# Fitting a minibinder to a gammaproteobacterial N-acetyltransferase domain

An isoleucine sits among prolines and acidic residues on a loop of our target, an N-acetyltransferase domain-containing protein from Gammaproteobacteria. Its hydrophobic side chain marks one end of the site covered by a 63-residue minibinder. Nothing here is measured: every structure and every effect on binding is a prediction.

Target sequence: MAEMEFRAKDGNSYTIKIDDKGERIEVFLQGVNLGHILLERRCDPPIEPEHFYINDLALNKYRGKGLGEAALLFHINQFGVPILAAREHGPKREDGSHLIDDGVPFIRRMREKGIVCPEPEERD

Starting binder: RFKVPENLSDEEMERLLEKYKRTNGVSDEEAEEIRKDPKEKRKLLFSWLRKFIDIMNEWYDRR

Computed backbone of the complex, before any changes:
Amino acid sequence: MAEMEFRAKDGNSYTIKIDDKGERIEVFLQGVNLGHILLERRCDPPIEPEHFYINDLALNKYRGKGLGEAALLFHINQFGVPILAAREHGPKREDGSHLIDDGVPFIRRMREKGIVCPEPEERD
Amino acid sequence: RFKVPENLSDEEMERLLEKYKRTNGVSDEEAEEIRKDPKEKRKLLFSWLRKFIDIMNEWYDRR
Repeated sequence: MAEMEFRAKDGNSYTIKIDDKGERIEVFLQGVNLGHILLERRCDPPIEPEHFYINDLALNKYRGKGLGEAALLFHINQFGVPILAAREHGPKREDGSHLIDDGVPFIRRMREKGIVCPEPEERD
Repeated sequence: RFKVPENLSDEEMERLLEKYKRTNGVSDEEAEEIRKDPKEKRKLLFSWLRKFIDIMNEWYDRR
């Protein structure tokens, strides 16, 4: 478990924790869990280089404070591998391979900043 | 940094097809259509793999 402190512009100091596998990031304010980012580590060379795929974003109530960005930057600092996410307009699947509504504006911003990889190719 | 493989075994090509399905929301029926034409299967999957690797290499460049 790695952790850091992040002071947002609202004046609060948040605690960001990442588990040893890099698959769960949790954000706290004064000991209270505010939400999480879940990721899946994927690695199957030569066809799939090591990366983390974002499965769930649960920080929506705390948007505009920079918490999600800080969490992903901390993850990059700890693991140093690419972070991917689902396309904005891809097909929805039952296994959760499509991310919509909750994370679309956040992931778009993270792609623009180079924190998350560019949007994957659309299907032919 | 990652390089696109020049050749893949049949087993690696099948693993690549499965990852393509998972990533792109491809149905089992559509995947069977892809398997029917091995030449087009290879063309599609190598093109996709190259682009997949390119976005990861771009990420490293942006750090």

The binder's N-terminal loop and helix 1 meet that target loop, Asp44 to Pro49, with Ile47 in the middle. Helix 3 lays Phe52, Met56 and Trp59 across the surface around target Pro82 and Leu84, and runs alongside the target's C-terminal tail. Each mutant is built on, and compared with, the best design so far, which I call the template. All swaps are in the binder.

## 1. Mutant p.Leu8Arg/p.Arg22Ile

With p.Leu8Arg/p.Arg22Ile, this binder is predicted to grip the target far worse. Leu8, in the N-terminal loop, rests against target Pro46 and Ile47; arginine hydrogen-bonds to the Pro46 backbone but lets go of Ile47. In helix 1, Ile22 gives up a salt bridge to target Glu40. Either loss could be responsible.

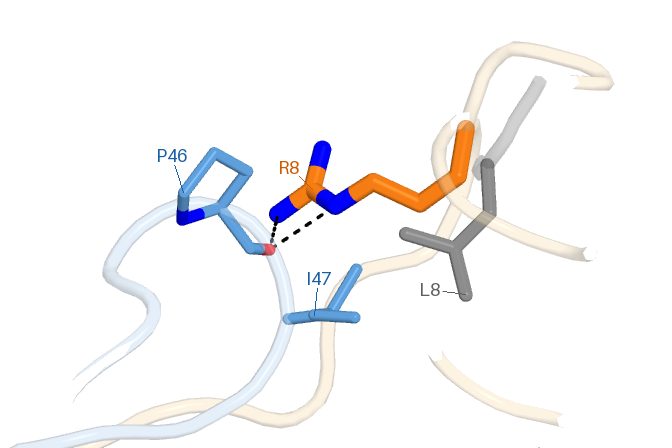
The p.Leu8Arg swap beside target Pro46 and Ile47, with the old side chain gray, the new one orange and target residues blue. Here and below, any dashes link polar atoms that lie close in one sampled model; a bond that most other predictions lack is treated as absent in the text.

## 2. Mutant p.Ser27Leu/p.Leu49Pro

Predicted affinity after p.Ser27Leu/p.Leu49Pro is reduced. Loop residue Ser27 only grazes target Arg93, and leucine finds no lasting partner there. Leu49 lies against target Ile47, which proline hardly reaches. Proline also lacks the backbone NH needed for helical hydrogen bonding, so I suspect it unsettles helix 3, though the swaps aren't separated.

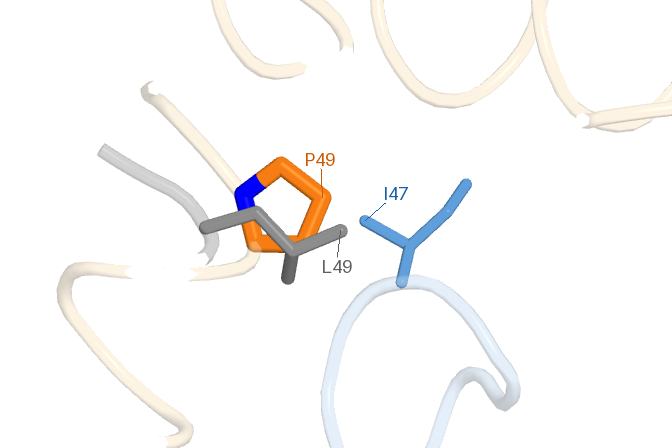
The p.Leu49Pro swap beside target Ile47.

## 3. Mutant p.Lys19Glu/p.Lys21Glu/p.Asn24Asp/p.Val26Asp

When p.Lys19Glu/p.Lys21Glu/p.Asn24Asp/p.Val26Asp is applied, contact with the target is expected to weaken sharply. No reliable pose emerges, so I can only reason from the template. There, Lys19 pairs with target Asp44 and Glu48, Val26 leans on target Arg123, and Lys21 and Asn24 make little or no contact. Adding four carboxylates near a largely acidic site plausibly causes repulsion.

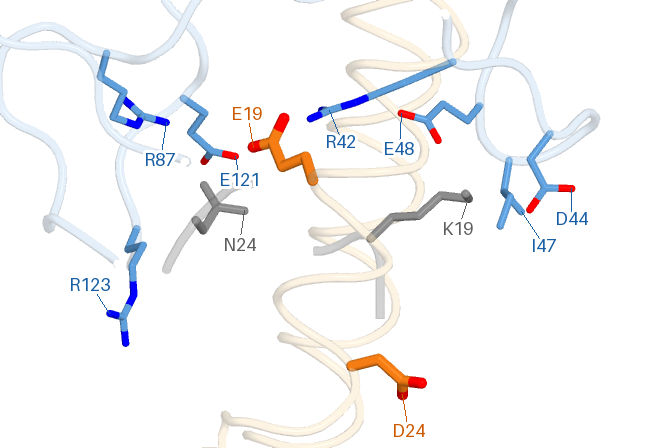
The p.Lys19Glu/p.Asn24Asp swaps laid onto the template's pose, with target Asp44, Glu48, Arg87 and Arg123.

## 4. Mutant p.Glu30Phe

If I had to sum up the prediction for p.Glu30Phe in a word, it'd be neutral. This helix 2 position trades a salt bridge with target Arg123 for packing against target Glu122. The pose shifts, bringing Phe2 onto more of the target's proline-rich loop while Pro5 and Glu12 leave target Pro46. Gains and losses seem to cancel, and the template stays.

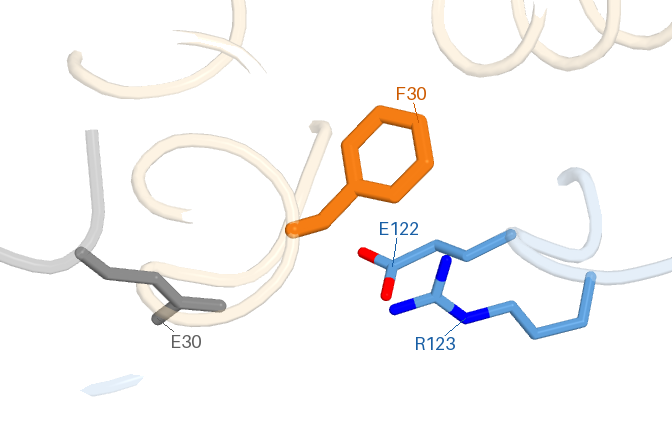
The p.Glu30Phe swap near target Glu122 and Arg123, with the old binder laid onto the new pose.

## 5. Mutant p.Arg15His/p.Leu49Met

After p.Arg15His/p.Leu49Met, the computed affinity is about the same. In helix 1, His15 replaces the salt bridge to target Asp44 with a hydrogen bond and also touches target Ile47. Met49 covers Ile47 as leucine does. Both swaps appear to preserve the original jobs, and neither is carried forward.

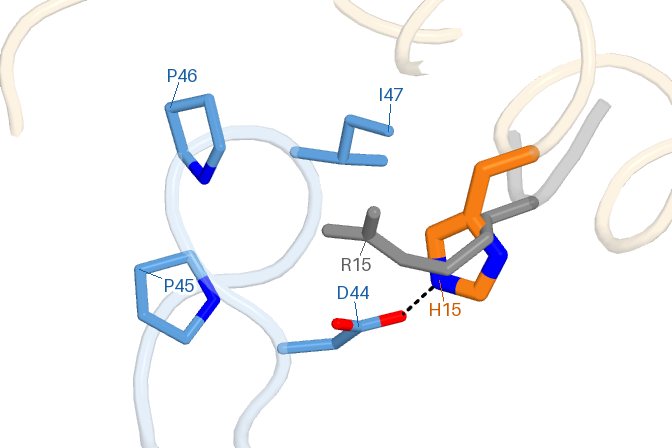
The p.Arg15His swap with target Asp44, Pro45, Pro46 and Ile47.

## 6. Mutant p.Lys19Tyr

The complex between the target and the p.Lys19Tyr mutant is modelled as less tight than the template's. Tyrosine still lies against target Asp44, Ile47 and Glu48, but a hydrogen bond to Asp44 replaces the salt bridges to both acids. With the packing preserved, this single swap suggests that the positive charge is what matters.

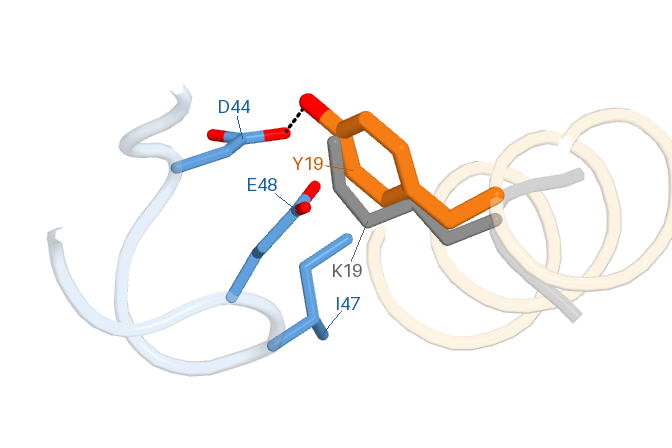
The p.Lys19Tyr swap with target Asp44, Ile47 and Glu48.

## 7. Mutant p.Trp48Phe

With p.Trp48Phe, the binder is predicted to grip the target better, and this becomes the template. Trp48, in helix 3, only brushes target Glu121, and phenylalanine has no steady partner at all. Met56 even loses its contact with target Leu84. The contacts don't explain the gain; perhaps the smaller ring suits the binder's own fold.

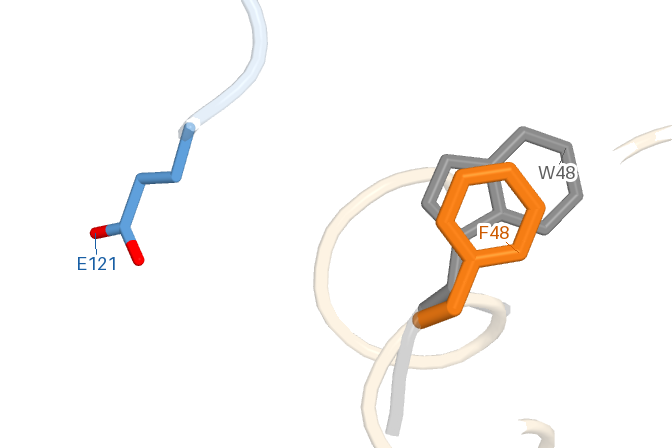
The p.Trp48Phe swap near target Glu121.

## 8. Mutant p.Phe52Tyr

Modelled affinity after p.Phe52Tyr is essentially unchanged, so Phe52 stays. Its ring sits against target Glu48, Pro49 and Leu84, whereas tyrosine keeps Leu84 and hydrogen-bonds to target His51. Elsewhere Met56 regains target Leu84, but Lys51 parts from target Glu121. There seems to be room for a hydroxyl, though no net reward.

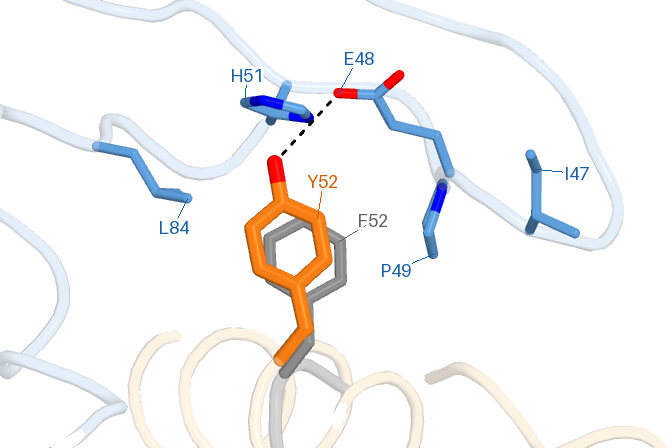
The p.Phe52Tyr swap among target Glu48, Pro49, His51 and Leu84.

## 9. Mutant p.Leu16Ile/p.Lys19Tyr/p.Leu44Tyr/p.Trp59Tyr

When p.Leu16Ile/p.Lys19Tyr/p.Leu44Tyr/p.Trp59Tyr is applied, predicted binding weakens greatly, and the binder cannot be placed with confidence. In the template, Leu16 touches target Ile47 and Leu44 is peripheral. Trp59 nestles among target Ile76, Gly80, Val81, Pro82, Val116 and Cys117, hydrogen-bonding to the Ile115 backbone. Tyrosine probably can't reproduce that fit, but the blame may be shared, since p.Lys19Tyr is already unfavorable alone.

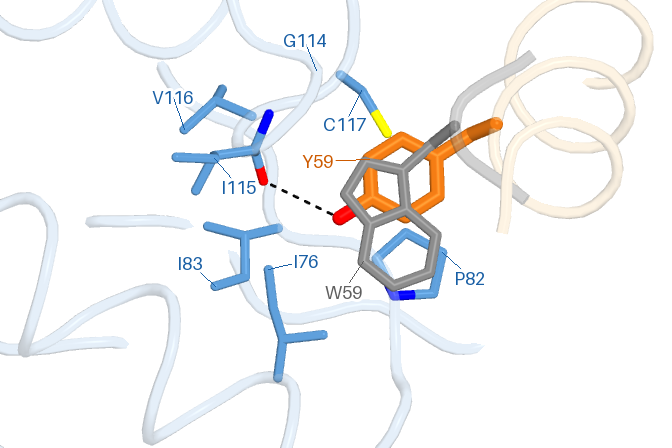
The p.Trp59Tyr swap with target Ile76, Pro82, Ile115, Val116 and Cys117.

## 10. Mutant p.Lys51Ala

In a word, the computed effect of p.Lys51Ala is neutral, and the template stands. Alanine drops this helix 3 position's salt bridge to target Glu121 and just skims target Pro120, while Met56 recovers target Leu84. That ion pair is apparently worth little, as is common where water competes for the charges.

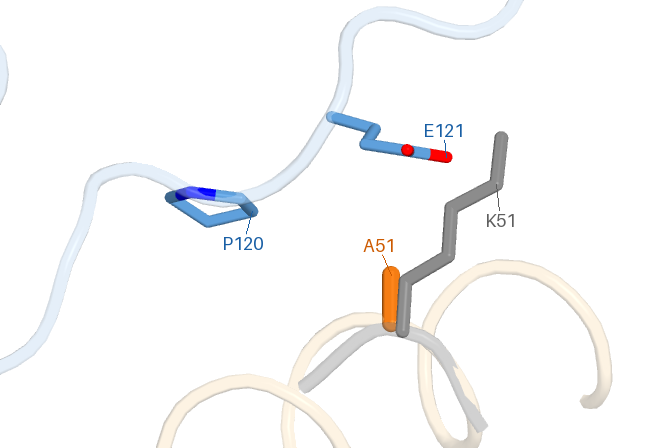
The p.Lys51Ala swap near target Pro120 and Glu121.

## 11. Mutant p.Gly25Tyr/p.Leu44Phe/p.Leu49Ile/p.Phe52Asn

After p.Gly25Tyr/p.Leu44Phe/p.Leu49Ile/p.Phe52Asn, the expected affinity is far lower. The pose shifts, loop residue Tyr25 reaches target Arg87 and Pro120, and Phe44 remains marginal. Ile49 nearly loses target Ile47, and Asn52 offers a hydrogen bond to target Glu48 in place of broad aromatic packing. My guess is that thinning helix 3's hydrophobic face costs most, though no swap is isolated.

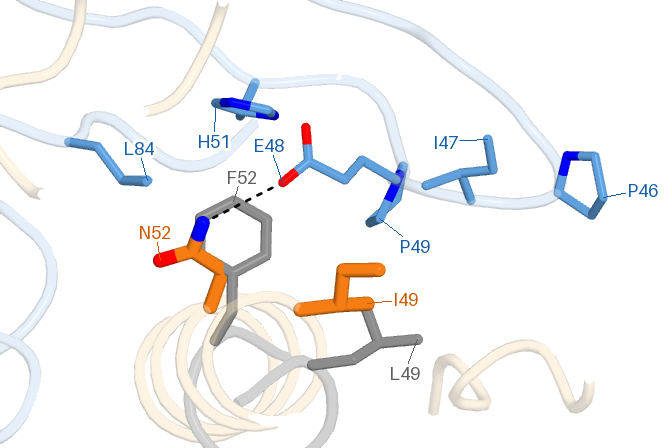
The p.Leu49Ile/p.Phe52Asn swaps with target Ile47, Glu48, Pro49 and Leu84.

## 12. Mutant p.Tyr20Leu

The p.Tyr20Leu mutant is predicted to bind less tightly than the template. Tyr20, in helix 1, makes glancing contact with target Arg123, and leucine makes none that lasts. Phe2 and Met56 actually gain packing, so the contacts give no clear explanation. The ring may help to brace the binder.

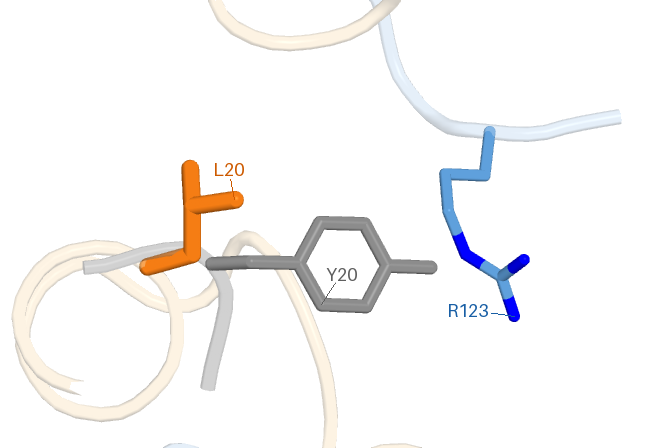
The p.Tyr20Leu swap near target Arg123.

## 13. Mutant p.Lys51Asp/p.Glu58Arg

With p.Lys51Asp/p.Glu58Arg, the modelled binder grips the target about as well as before, and neither swap is kept. Asp51 loses the salt bridge to target Glu121, and Arg58 largely withdraws from target Pro118. Helix 3 tolerates these charge reversals together, which again suggests that the Lys51 bridge is dispensable.

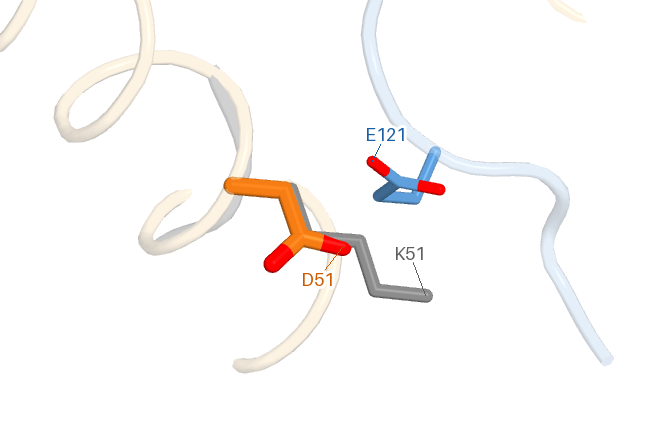
The p.Lys51Asp swap near target Glu121.

## 14. Mutant p.Lys21Gln/p.Thr23Glu/p.Asn24Phe/p.Asp54Gly

Predicted affinity after p.Lys21Gln/p.Thr23Glu/p.Asn24Phe/p.Asp54Gly is improved, and all four swaps enter the template. At the end of helix 1, Thr23 offers target Arg87 only a backbone hydrogen bond, whereas Glu23 forms salt bridges with target Arg87 and Arg93. Phe24 extends asparagine's packing on target Arg123 to Glu122. Positions 21 and 54 have no steady target contact before or after. An acid facing a basic patch and a ring along the tail are plausible sources of the gain, but neither is tested alone.

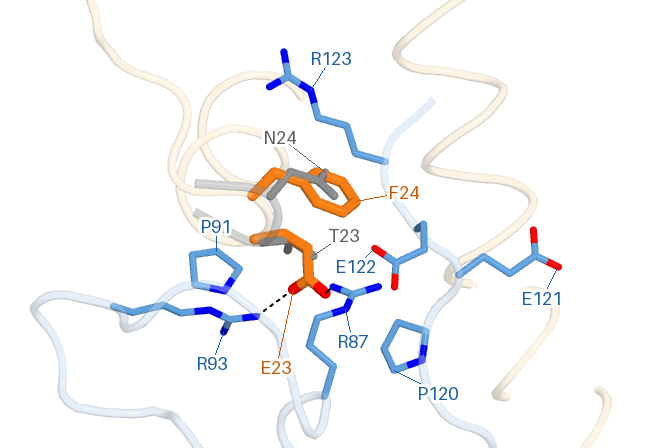
The p.Thr23Glu/p.Asn24Phe swaps with target Arg87, Arg93, Glu122 and Arg123.

## 15. Mutant p.Ile55Asn/p.Tyr60Arg

When p.Ile55Asn/p.Tyr60Arg is applied, binding is expected to strengthen, and both swaps join the template. Ile55 contacts target Cys117, Pro118 and Pro120, of which asparagine keeps only Pro118. Arg60 abandons tyrosine's contact with target Pro82. Nearby, Arg62 settles against target Gly114 but loses a hydrogen bond to the target's Arg111 backbone. These contacts don't account for the improvement, though extra positive charge on helix 3 might suit an acidic target.

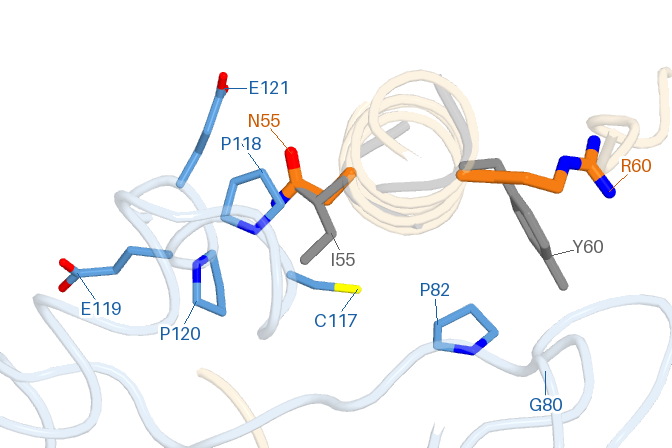
The p.Ile55Asn/p.Tyr60Arg swaps with target Pro82, Cys117, Pro118 and Pro120.

## 16. Mutant p.Arg15Met/p.Leu49Tyr/p.Glu58Leu/p.Arg63Val

If I had to sum up the prediction for p.Arg15Met/p.Leu49Tyr/p.Glu58Leu/p.Arg63Val, it'd be much worse. There is no trustworthy pose to inspect. In the template, Arg15 pairs with target Asp44, terminal Arg63 hydrogen-bonds to the target's Gly114 backbone, and Leu49 and Glu58 touch target Ile47 and Pro118, respectively. Removing both arginines could cost polar anchors, and tyrosine could crowd Ile47.

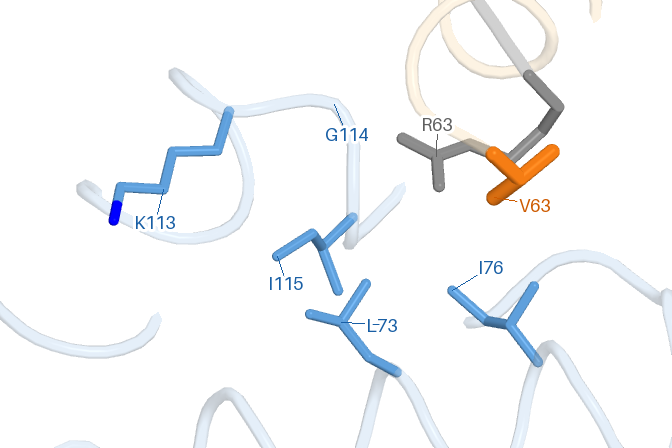
The p.Arg63Val swap laid onto the template's pose, near target Lys113, Gly114 and Ile115.

## 17. Mutant p.Phe2Leu/p.Glu23Tyr

After p.Phe2Leu/p.Glu23Tyr, the computed affinity is lower, so the template stays. Phe2 spans target Pro49 and Pro82, while the smaller leucine reaches only Pro49. Tyr23 lies against target Arg87 and Pro120 but forfeits the salt bridge and backbone hydrogen bond to Arg87. Contacts along helix 3 also rearrange, and I can't assign the loss to either swap.

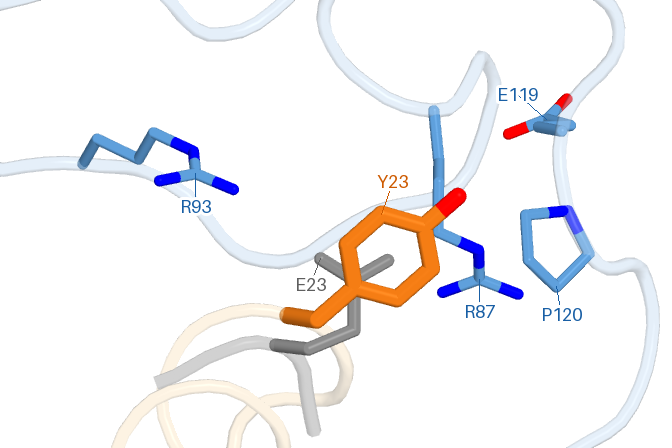
The p.Glu23Tyr swap with target Arg87, Arg93, Glu119 and Pro120.

## What this target wants from a binder

The best design is mutant 15, predicted to bind far better than the start, with a confidently modelled interface. It carries p.Lys21Gln/p.Thr23Glu/p.Asn24Phe/p.Trp48Phe/p.Asp54Gly/p.Ile55Asn/p.Tyr60Arg.

Final binder: RFKVPENLSDEEMERLLEKYQREFGVSDEEAEEIRKDPKEKRKLLFSFLRKFIGNMNEWRDRR

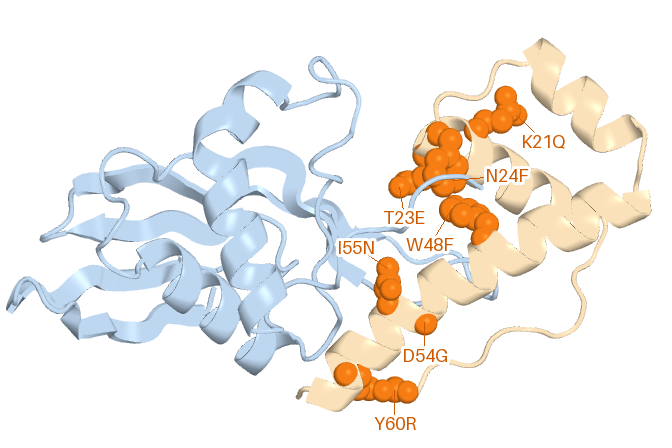
The final complex, with the target pale blue, the binder pale orange and side chains that differ from the start as orange spheres.

The predictions favor hydrophobic cover for the target's proline-rich loop, with positive charge alongside. Binder Leu8, Leu16 and Leu49 surround target Ile47, while Arg15 and Lys19 meet target Asp44 and Glu48. The case for charge is clearest at position 19. On helix 3, they favor an aromatic ring at 52, with Met56 beside it and Trp59 in the hydrophobic patch around target Ile76 and Val116, although neither of those two is tested alone.

Toward the target's basic patch and tail, the favored binder has tyrosine at 20, an acid at 23 and a ring at 24, the last two supported only in combination. Phe48 and the Asn55/Arg60 pair also help in the predictions, for reasons the contacts don't reveal, while the salt bridges from positions 30 and 51 look replaceable.

The predictions disfavor removing the charge at 19 or replacing Tyr20 with leucine. With less certainty, because the swaps come in groups, they also argue against acids facing the target's acidic loop, proline within helix 3, and anything that uncovers target Ile47 or strips the packing from binder Phe52 and Trp59.